The starting design is a helical minibinder of 94 residues, modelled against the immunity protein Imm1 from Actinomycetes.

Target: MTATRALTADGTVHDSPDAEQLYDLLSELNLTFPFLVVERADGRDPEQHYIQVHLAEDGSCLVEHRDGGPDQHFRAVVGPPYAMKGHDEVAALVTSWARDDGEWRQRGQWQRVRV

Starting binder: SLIDFLEEFVEVLEESGNEEAAEALREALEELEELERRGSRDAGEIIEALEDLIEVLREMAPEFARQGKRRLKALARRGLNFVLIRKARVLRAQ

This is the structural model for those sequences.
């Protein structure tokens, strides 16, 4: 299993959370603590290998991931507001990324962004 | 829309046997639906309706967490966030 570390906006750290823990952590996003960052902890540089979910002001989830460097930074809107399965979609995406199983690349409509 | 999401959540609550929660949410939602149907722009009325929704939704997540109903907890949290976002927009518009 690929080691990871999840960091909440309130500063709490969770080492290698499983799918159920990620589901719950993502359900806790709110206007006060609006993001969750999951980084690799398997020897890769965590500053260049992470995924972030941010609850946007319109209620959608903005997801960003970095895949090896600042020039490999990608963004997608996942979990549109008011969709009943939006949370399930975000949780599945983040879980796939944490497992490093490759499916997450096809789940999001990723756009490369300059950071 | 916010109303569409909450109506669908009422159905989910009914289908899962959570009749009291469904009824409470439906009653609070009717206030907001009535205001929108009338075209009300009274910020005070809208905020009151949103606060009634917040009160109902805020109680659901801890209860569903205690019951181990992970998806219902997540839906209640999302619903609460959507209502809080709407309330913040109404307040900023004043």
């Amino acid at each position: 299993m690929t080691a990871t570390r999840a960091l909440t906006a309130d500063g709490t750290v969770h080492d290698s959370p499983d799918a159920e823990q990620l589901y719950d952590l993502l359900s806790e996003l709110n206007l006060t603590f609006p993001f969750l960052v999951v980084e690799r902890a398997d020897g890769r540089d965590p500053e260049q290998h992470y995924i972030q979910v941010h609850l946007a002001e319109d209620g959608s989830c903005l997801v960003e991931h970095r895949d090896g460097g600042p020039d490999q930074h990608f963004r997608a809107v996942v979990g549109p507001p008011y969709a009943m399965k939006g949370h399930d979609e975000v949780a599945a995406l983040v879980t796939s990324w944490a497992r490093d199983d490759g499916e997450w690349r096809q789940r999001g409509q990723w756009q490369r962004v300059r950071v | 829309s916010l109303i569409d999401f909450l109506e669908e959540f009422v159905e989910v609550l009914e289908e899962s046997g959570n009749e009291e929660a469904a009824e409470a949410l439906r009653e609070a939602l009717e206030e907001l639906e009535e205001l929108e149907r009338r075209g009300s722009r009274d910020a005070g009325e809208i905020i009151e309706a949103l606060e009634d929704l917040i009160e109902v939704l805020r109680e659901m997540a801890p209860e569903f967490a205690r019951q181990g109903k992970r998806r219902l907890k997540a839906l209640a949290r999302r619903g609460l966030n959507f209502v809080l976002i709407r309330k913040a927009r109404v307040l900023r518009a004043q």

Binder helix 4 supplies most of the interface, running from the target's acidic E20, D24 and E28 to its loop around E57. Helix 1 rests against target Y82, A83 and M84. All structures here are computed, and each outcome reflects a predicted interface score, not a measured affinity.

The first variant is S1A/E8D/I85M. Binder S1 grazes target Y82, E8 lies against target M84, and I85 meets target L31 and E57. The combination ranks far worse than the start, and no reliable placement emerges. A shorter acid or a more flexible hydrophobic side chain may fit less well, but the effects cannot be separated.

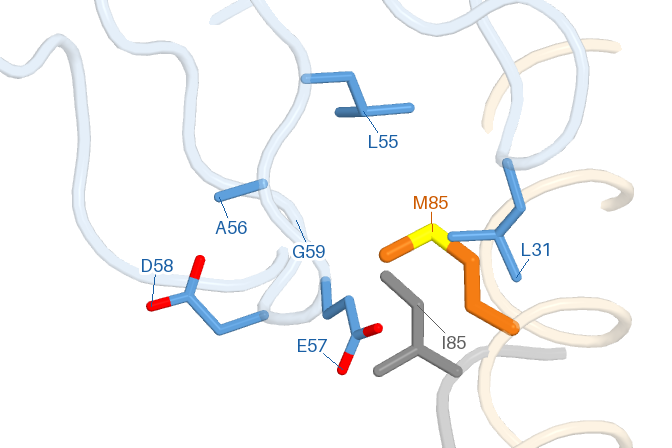
I85M near target L31 and E57, with the old side chain gray, the new one orange and target residues blue. Each close-up shows one of several predicted models, with close polar atoms joined by dashes; the discussion ignores those that don't recur across predictions.

R89→K replaces an arginine near the end of helix 4 that hydrogen-bonds to the backbone of target E57. The result is a large predicted loss, with the binding mode uncertain. Lysine keeps the charge but has less reach, which might matter in this particular background.

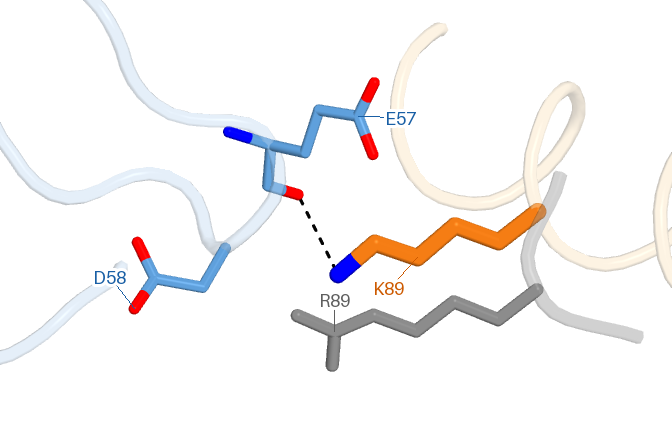
R89K beside target E57 and D58.

S1→Y puts an aromatic ring at the binder's N-terminus, where serine only brushes target Y82. It is far inferior by the score and cannot be placed with confidence. So marginal an original contact offers little explanation.

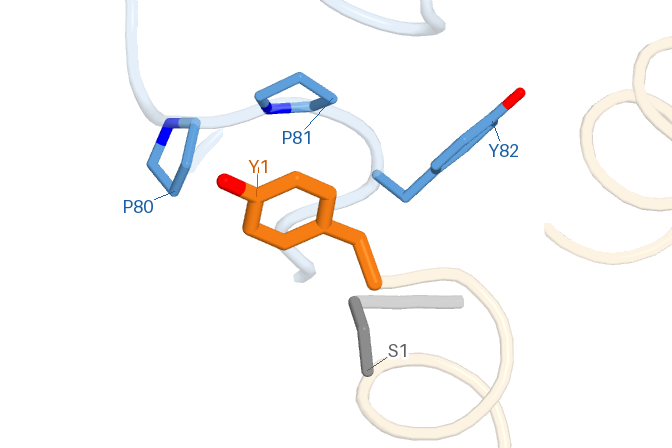
S1Y near target P80, P81 and Y82.

In helix 1, L13→I alters a residue with no persistent target contact. This is predicted to destabilize the complex greatly, leaving its arrangement unresolved. Isoleucine's β-branch suits helices less well, so the effect may act through the binder's fold.

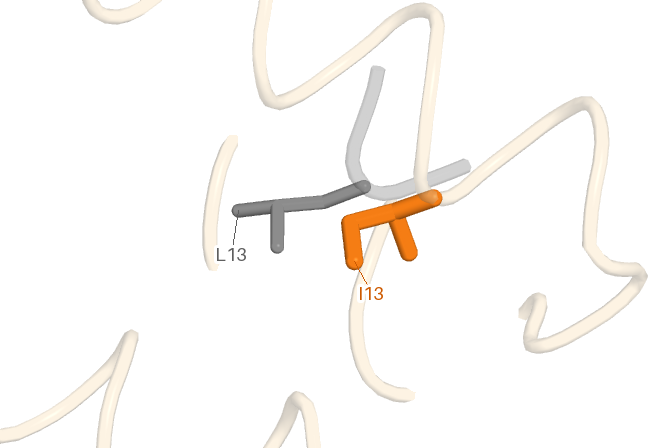
L13I overlaid on the earlier design's pose, with no target residue close enough to draw.

M60→Y exchanges a flexible helix 3 side chain, also without steady target contact, for a rigid ring. The variant ranks much worse and has no dependable pose. Interface contacts do not account for this.

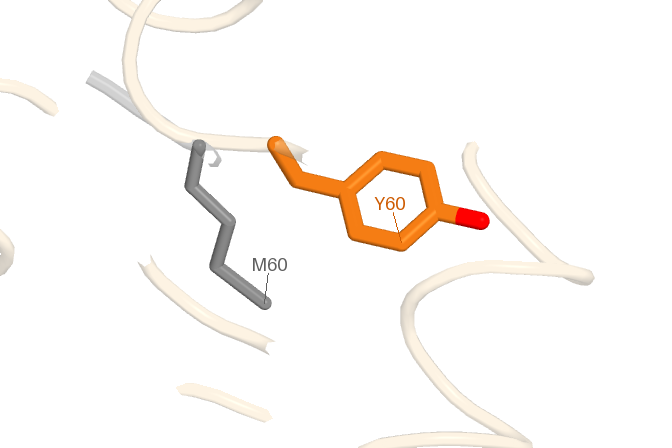
M60Y superposed on the earlier design's pose, with no target residue near enough to show.

S1V/R70T/R89N changes the terminal serine beside target Y82 and two arginines. R70 forms salt bridges with target E20 and D24 and leans on Y23, while R89 bonds to the target E57 backbone. A large predicted loss follows, without a credible docking. Removing the charge opposite the acidic pair is a plausible, untested cause.

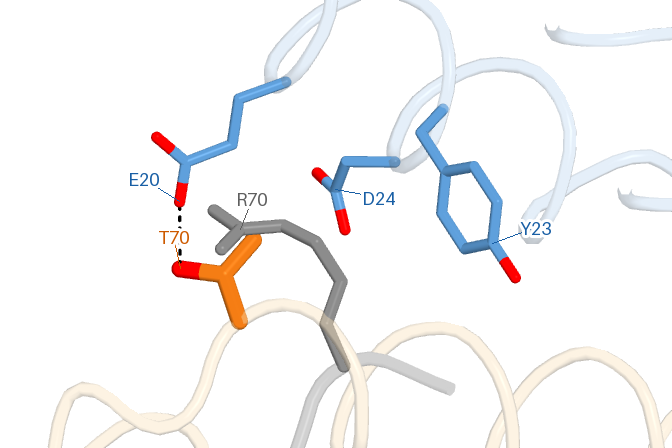
R70T facing target E20, Y23 and D24.

R71K/A74L/R77S alters the middle of helix 4. R71 pairs with target D88, A74 nestles against target Y23 and H87, and R77 lies along target S27 and E28, forming a salt bridge with the latter. By the score this variant is much inferior, and its placement is uncertain. Leucine may crowd the space that alanine fits, though either arginine substitution could contribute.

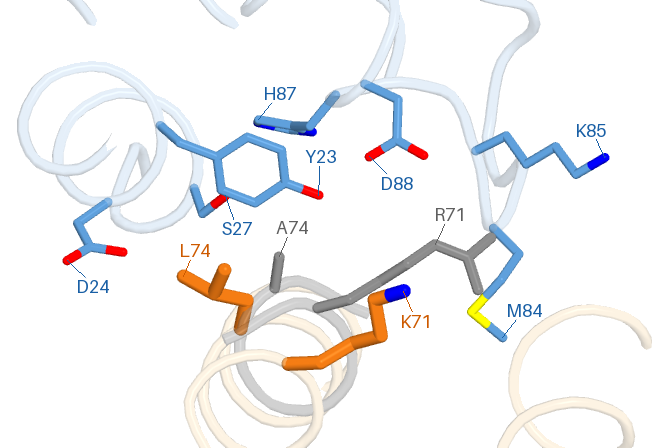
A74L and R71K among target Y23, M84, H87 and D88.

R86→M removes the charge from a helix 4 residue that only skims target Y82. It ranks far worse, with no trustworthy pose, so the starting design remains the running best. The faint original contact does not explain a loss this large.

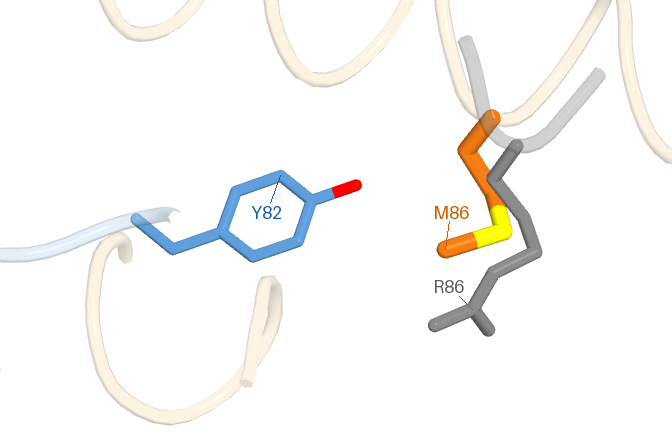
R86M beside target Y82.

F9L/E55P/K73Y spans three helices. F9 lightly touches target M84, E55 has no lasting target contact, and K73 forms a salt bridge with target E28. The variant is predicted to stabilize the complex and becomes the running best. Y73 lies against target S27 and E28 and hydrogen-bonds to E28, while L9 and P55 engage the target no more than their predecessors. Binder R77 gains hydrogen bonds to the target S27 and E28 backbone, although R78 loses its bond to target G79 and I85 leaves target E57. Tyrosine's broad ring and polar tip offer a likely explanation, but the substitution is not tested alone.

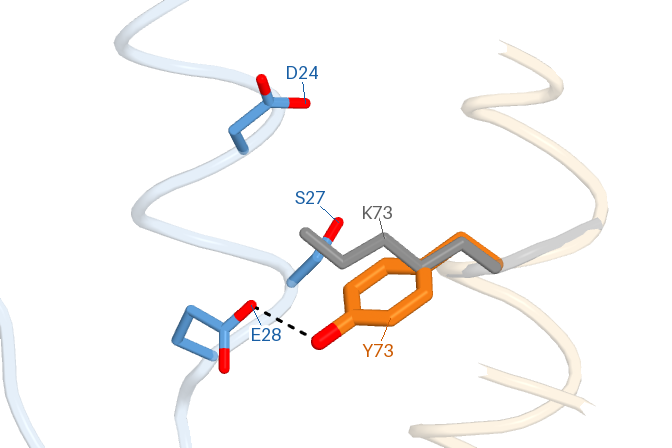
K73Y beside target D24, S27 and E28.

P62A/R77Q/A88L is built on this new background. Neither P62 nor A88 steadily contacts the target, whereas R77 has its backbone bonds and its salt bridge to target E28. The predicted loss is large. Q77 only grazes target S27 and E28, and A62 and L88 stay out of contact. Binder N81 gains contact with target N30, and R92 a salt bridge with target E57, without compensating. Weaker engagement around target E28 may be responsible, as may changes within the binder.

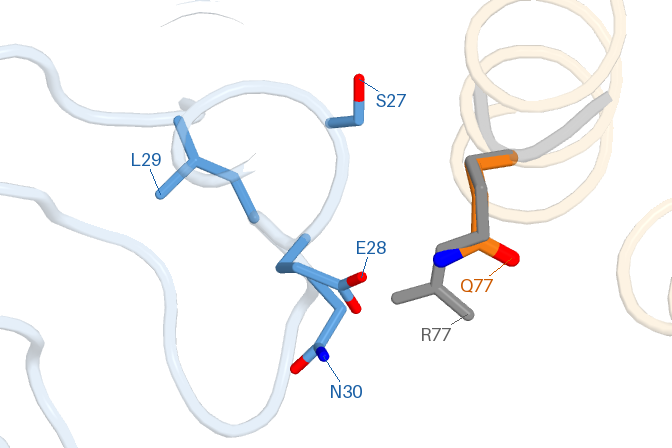
R77Q near target S27, E28, L29 and N30.

R86→M is tried again, with the arginine now hydrogen-bonded to target Y82. The variant is far inferior to the running best by the score, and its pose is unreliable. Methionine cannot replace that bond, but its similar result in the starting background suggests that arginine's charge or polarity matters more generally.

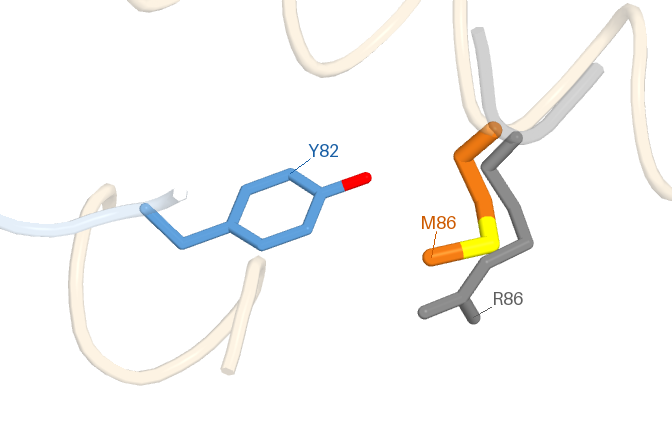
R86M next to target Y82.

A65→K lengthens a helix 3 residue that has no regular target contact. It ranks better and is carried forward. K65 forms a salt bridge with target E28, while binder R77 gives up its own. Lysine's reach apparently lets helix 3 take over pairing with this acid, extending the interface.

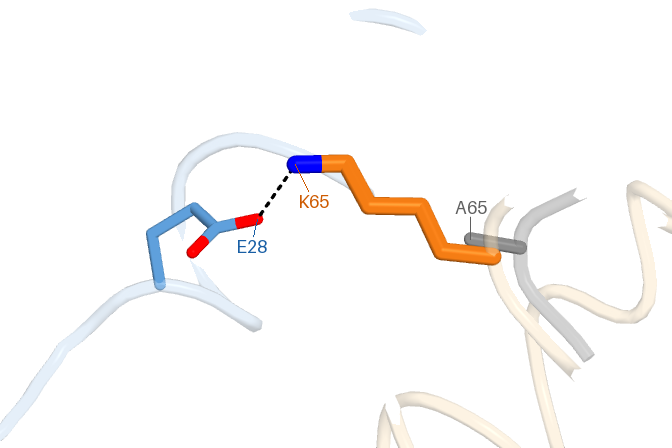
A65K with target E28.

R89→V shortens an arginine that by now only brushes target E57 and D58. The score is essentially unchanged, and the running best keeps R89. Valine makes no steady target contact. The position thus appears dispensable here, and the earlier loss with lysine may reflect a more fragile starting interface.

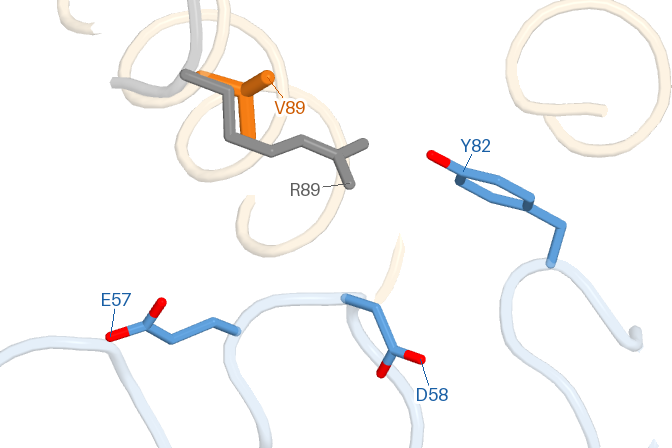
R89V near target E57, D58 and Y82.

In R58E/R77Q/F82Y, binder R58 has no sustained target contact, R77 bonds to the target S27 and E28 backbone, and F82 rests against target G59 and Y82. The outcome is a predicted gain, and all three substitutions enter the running best. Binder Y82 keeps those ring contacts and adds a hydrogen bond to the backbone of target Y82. Q77 retains the bond to target S27, N81 gains contact with target N30, and E58 stays clear of the target. The added hydroxyl may help, though its effect is not isolated. Glutamine at 77 may be acceptable now because K65 pairs with target E28, or because its accompanying substitutions differ.

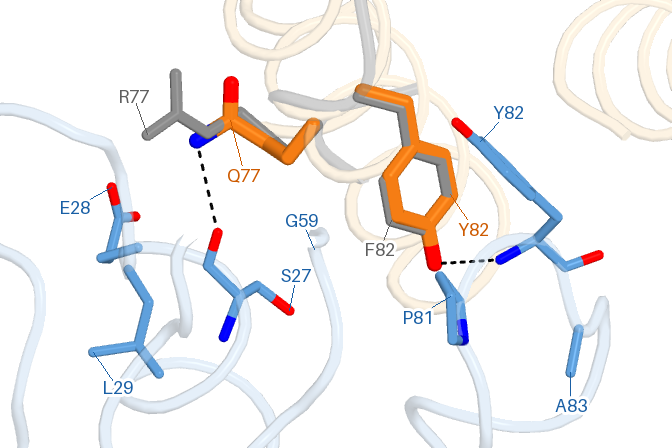
F82Y and R77Q with target S27, E28, G59 and Y82.

L9I/R70F/L75F changes L9, which skims target M84, L75, which sits against that methionine, and R70, which engages target E20, Y23 and D24. It is predicted to destabilize the complex severely, and no convincing pose is found. Phenylalanine cannot pair with the acids and may be too bulky at 75, but neither effect is established separately.

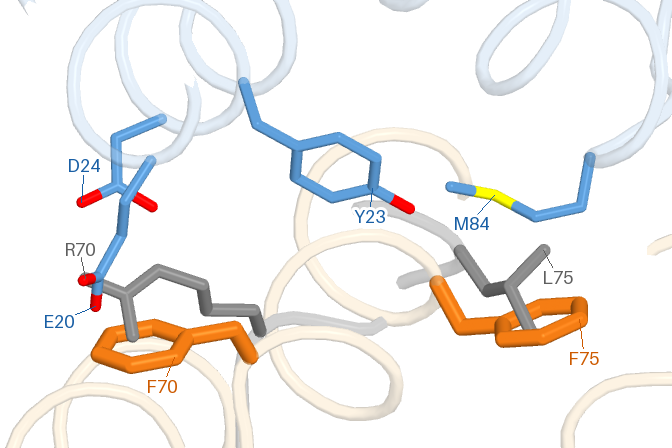
R70F and L75F near target E20, Y23, D24 and M84.

R70N/Q77N/L84W replaces the same arginine, the glutamine bonded to the target S27 backbone, and a leucine that just reaches target L31. The variant ranks worse. N70 hydrogen-bonds to target E20 and touches Y23, but the salt bridges are gone. N77 keeps the bond to target S27 and lies against it, while W84 still only grazes target L31. Binder I85 regains target E57, but Y73 loses contact with target S27, and R86 its bond to target Y82. A short, neutral amide probably suits the acidic pair less well than arginine, although the other changes confound this.

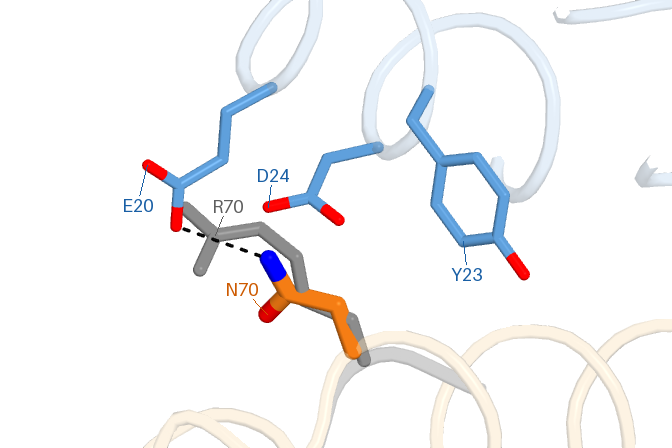
R70N opposite target E20, Y23 and D24.

The best design overall carries F9L/E55P/R58E/A65K/K73Y/R77Q/F82Y. It ranks far better than the start, and its interface is predicted with confidence.

Final binder: SLIDFLEELVEVLEESGNEEAAEALREALEELEELERRGSRDAGEIIEALEDLIPVLEEMAPEFKRQGKRRLYALAQRGLNYVLIRKARVLRAQ

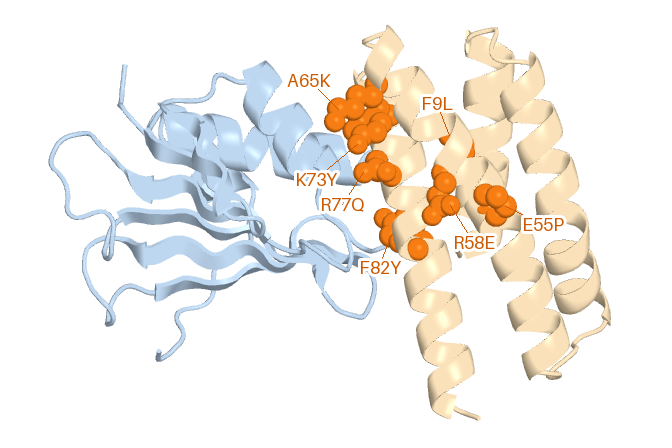
The final complex, with the target pale blue, the binder pale orange and side chains that differ from the start as orange spheres.

The predictions favor a binder that meets this target's acids with long basic side chains: R70 for target E20 and D24, R71 for target D88, and K65 for target E28. Tyrosines at binder positions 73 and 82 combine ring contact with hydrogen bonding, and Q77 and N81 supply amides to the target backbone at S27 and L29. Binder L2, F5 and L75 give hydrophobic cover to the target's Y82–M84 loop, I85 covers target L31, and a small A74 fits against target Y23 and H87.

The clearest single substitutions to avoid are R86→M and, at least in the starting background, S1→Y, L13→I, M60→Y and R89→K. Neutral residues at 70 and added bulk at 74 or 75 are also disfavored, though that evidence comes only from combined substitutions.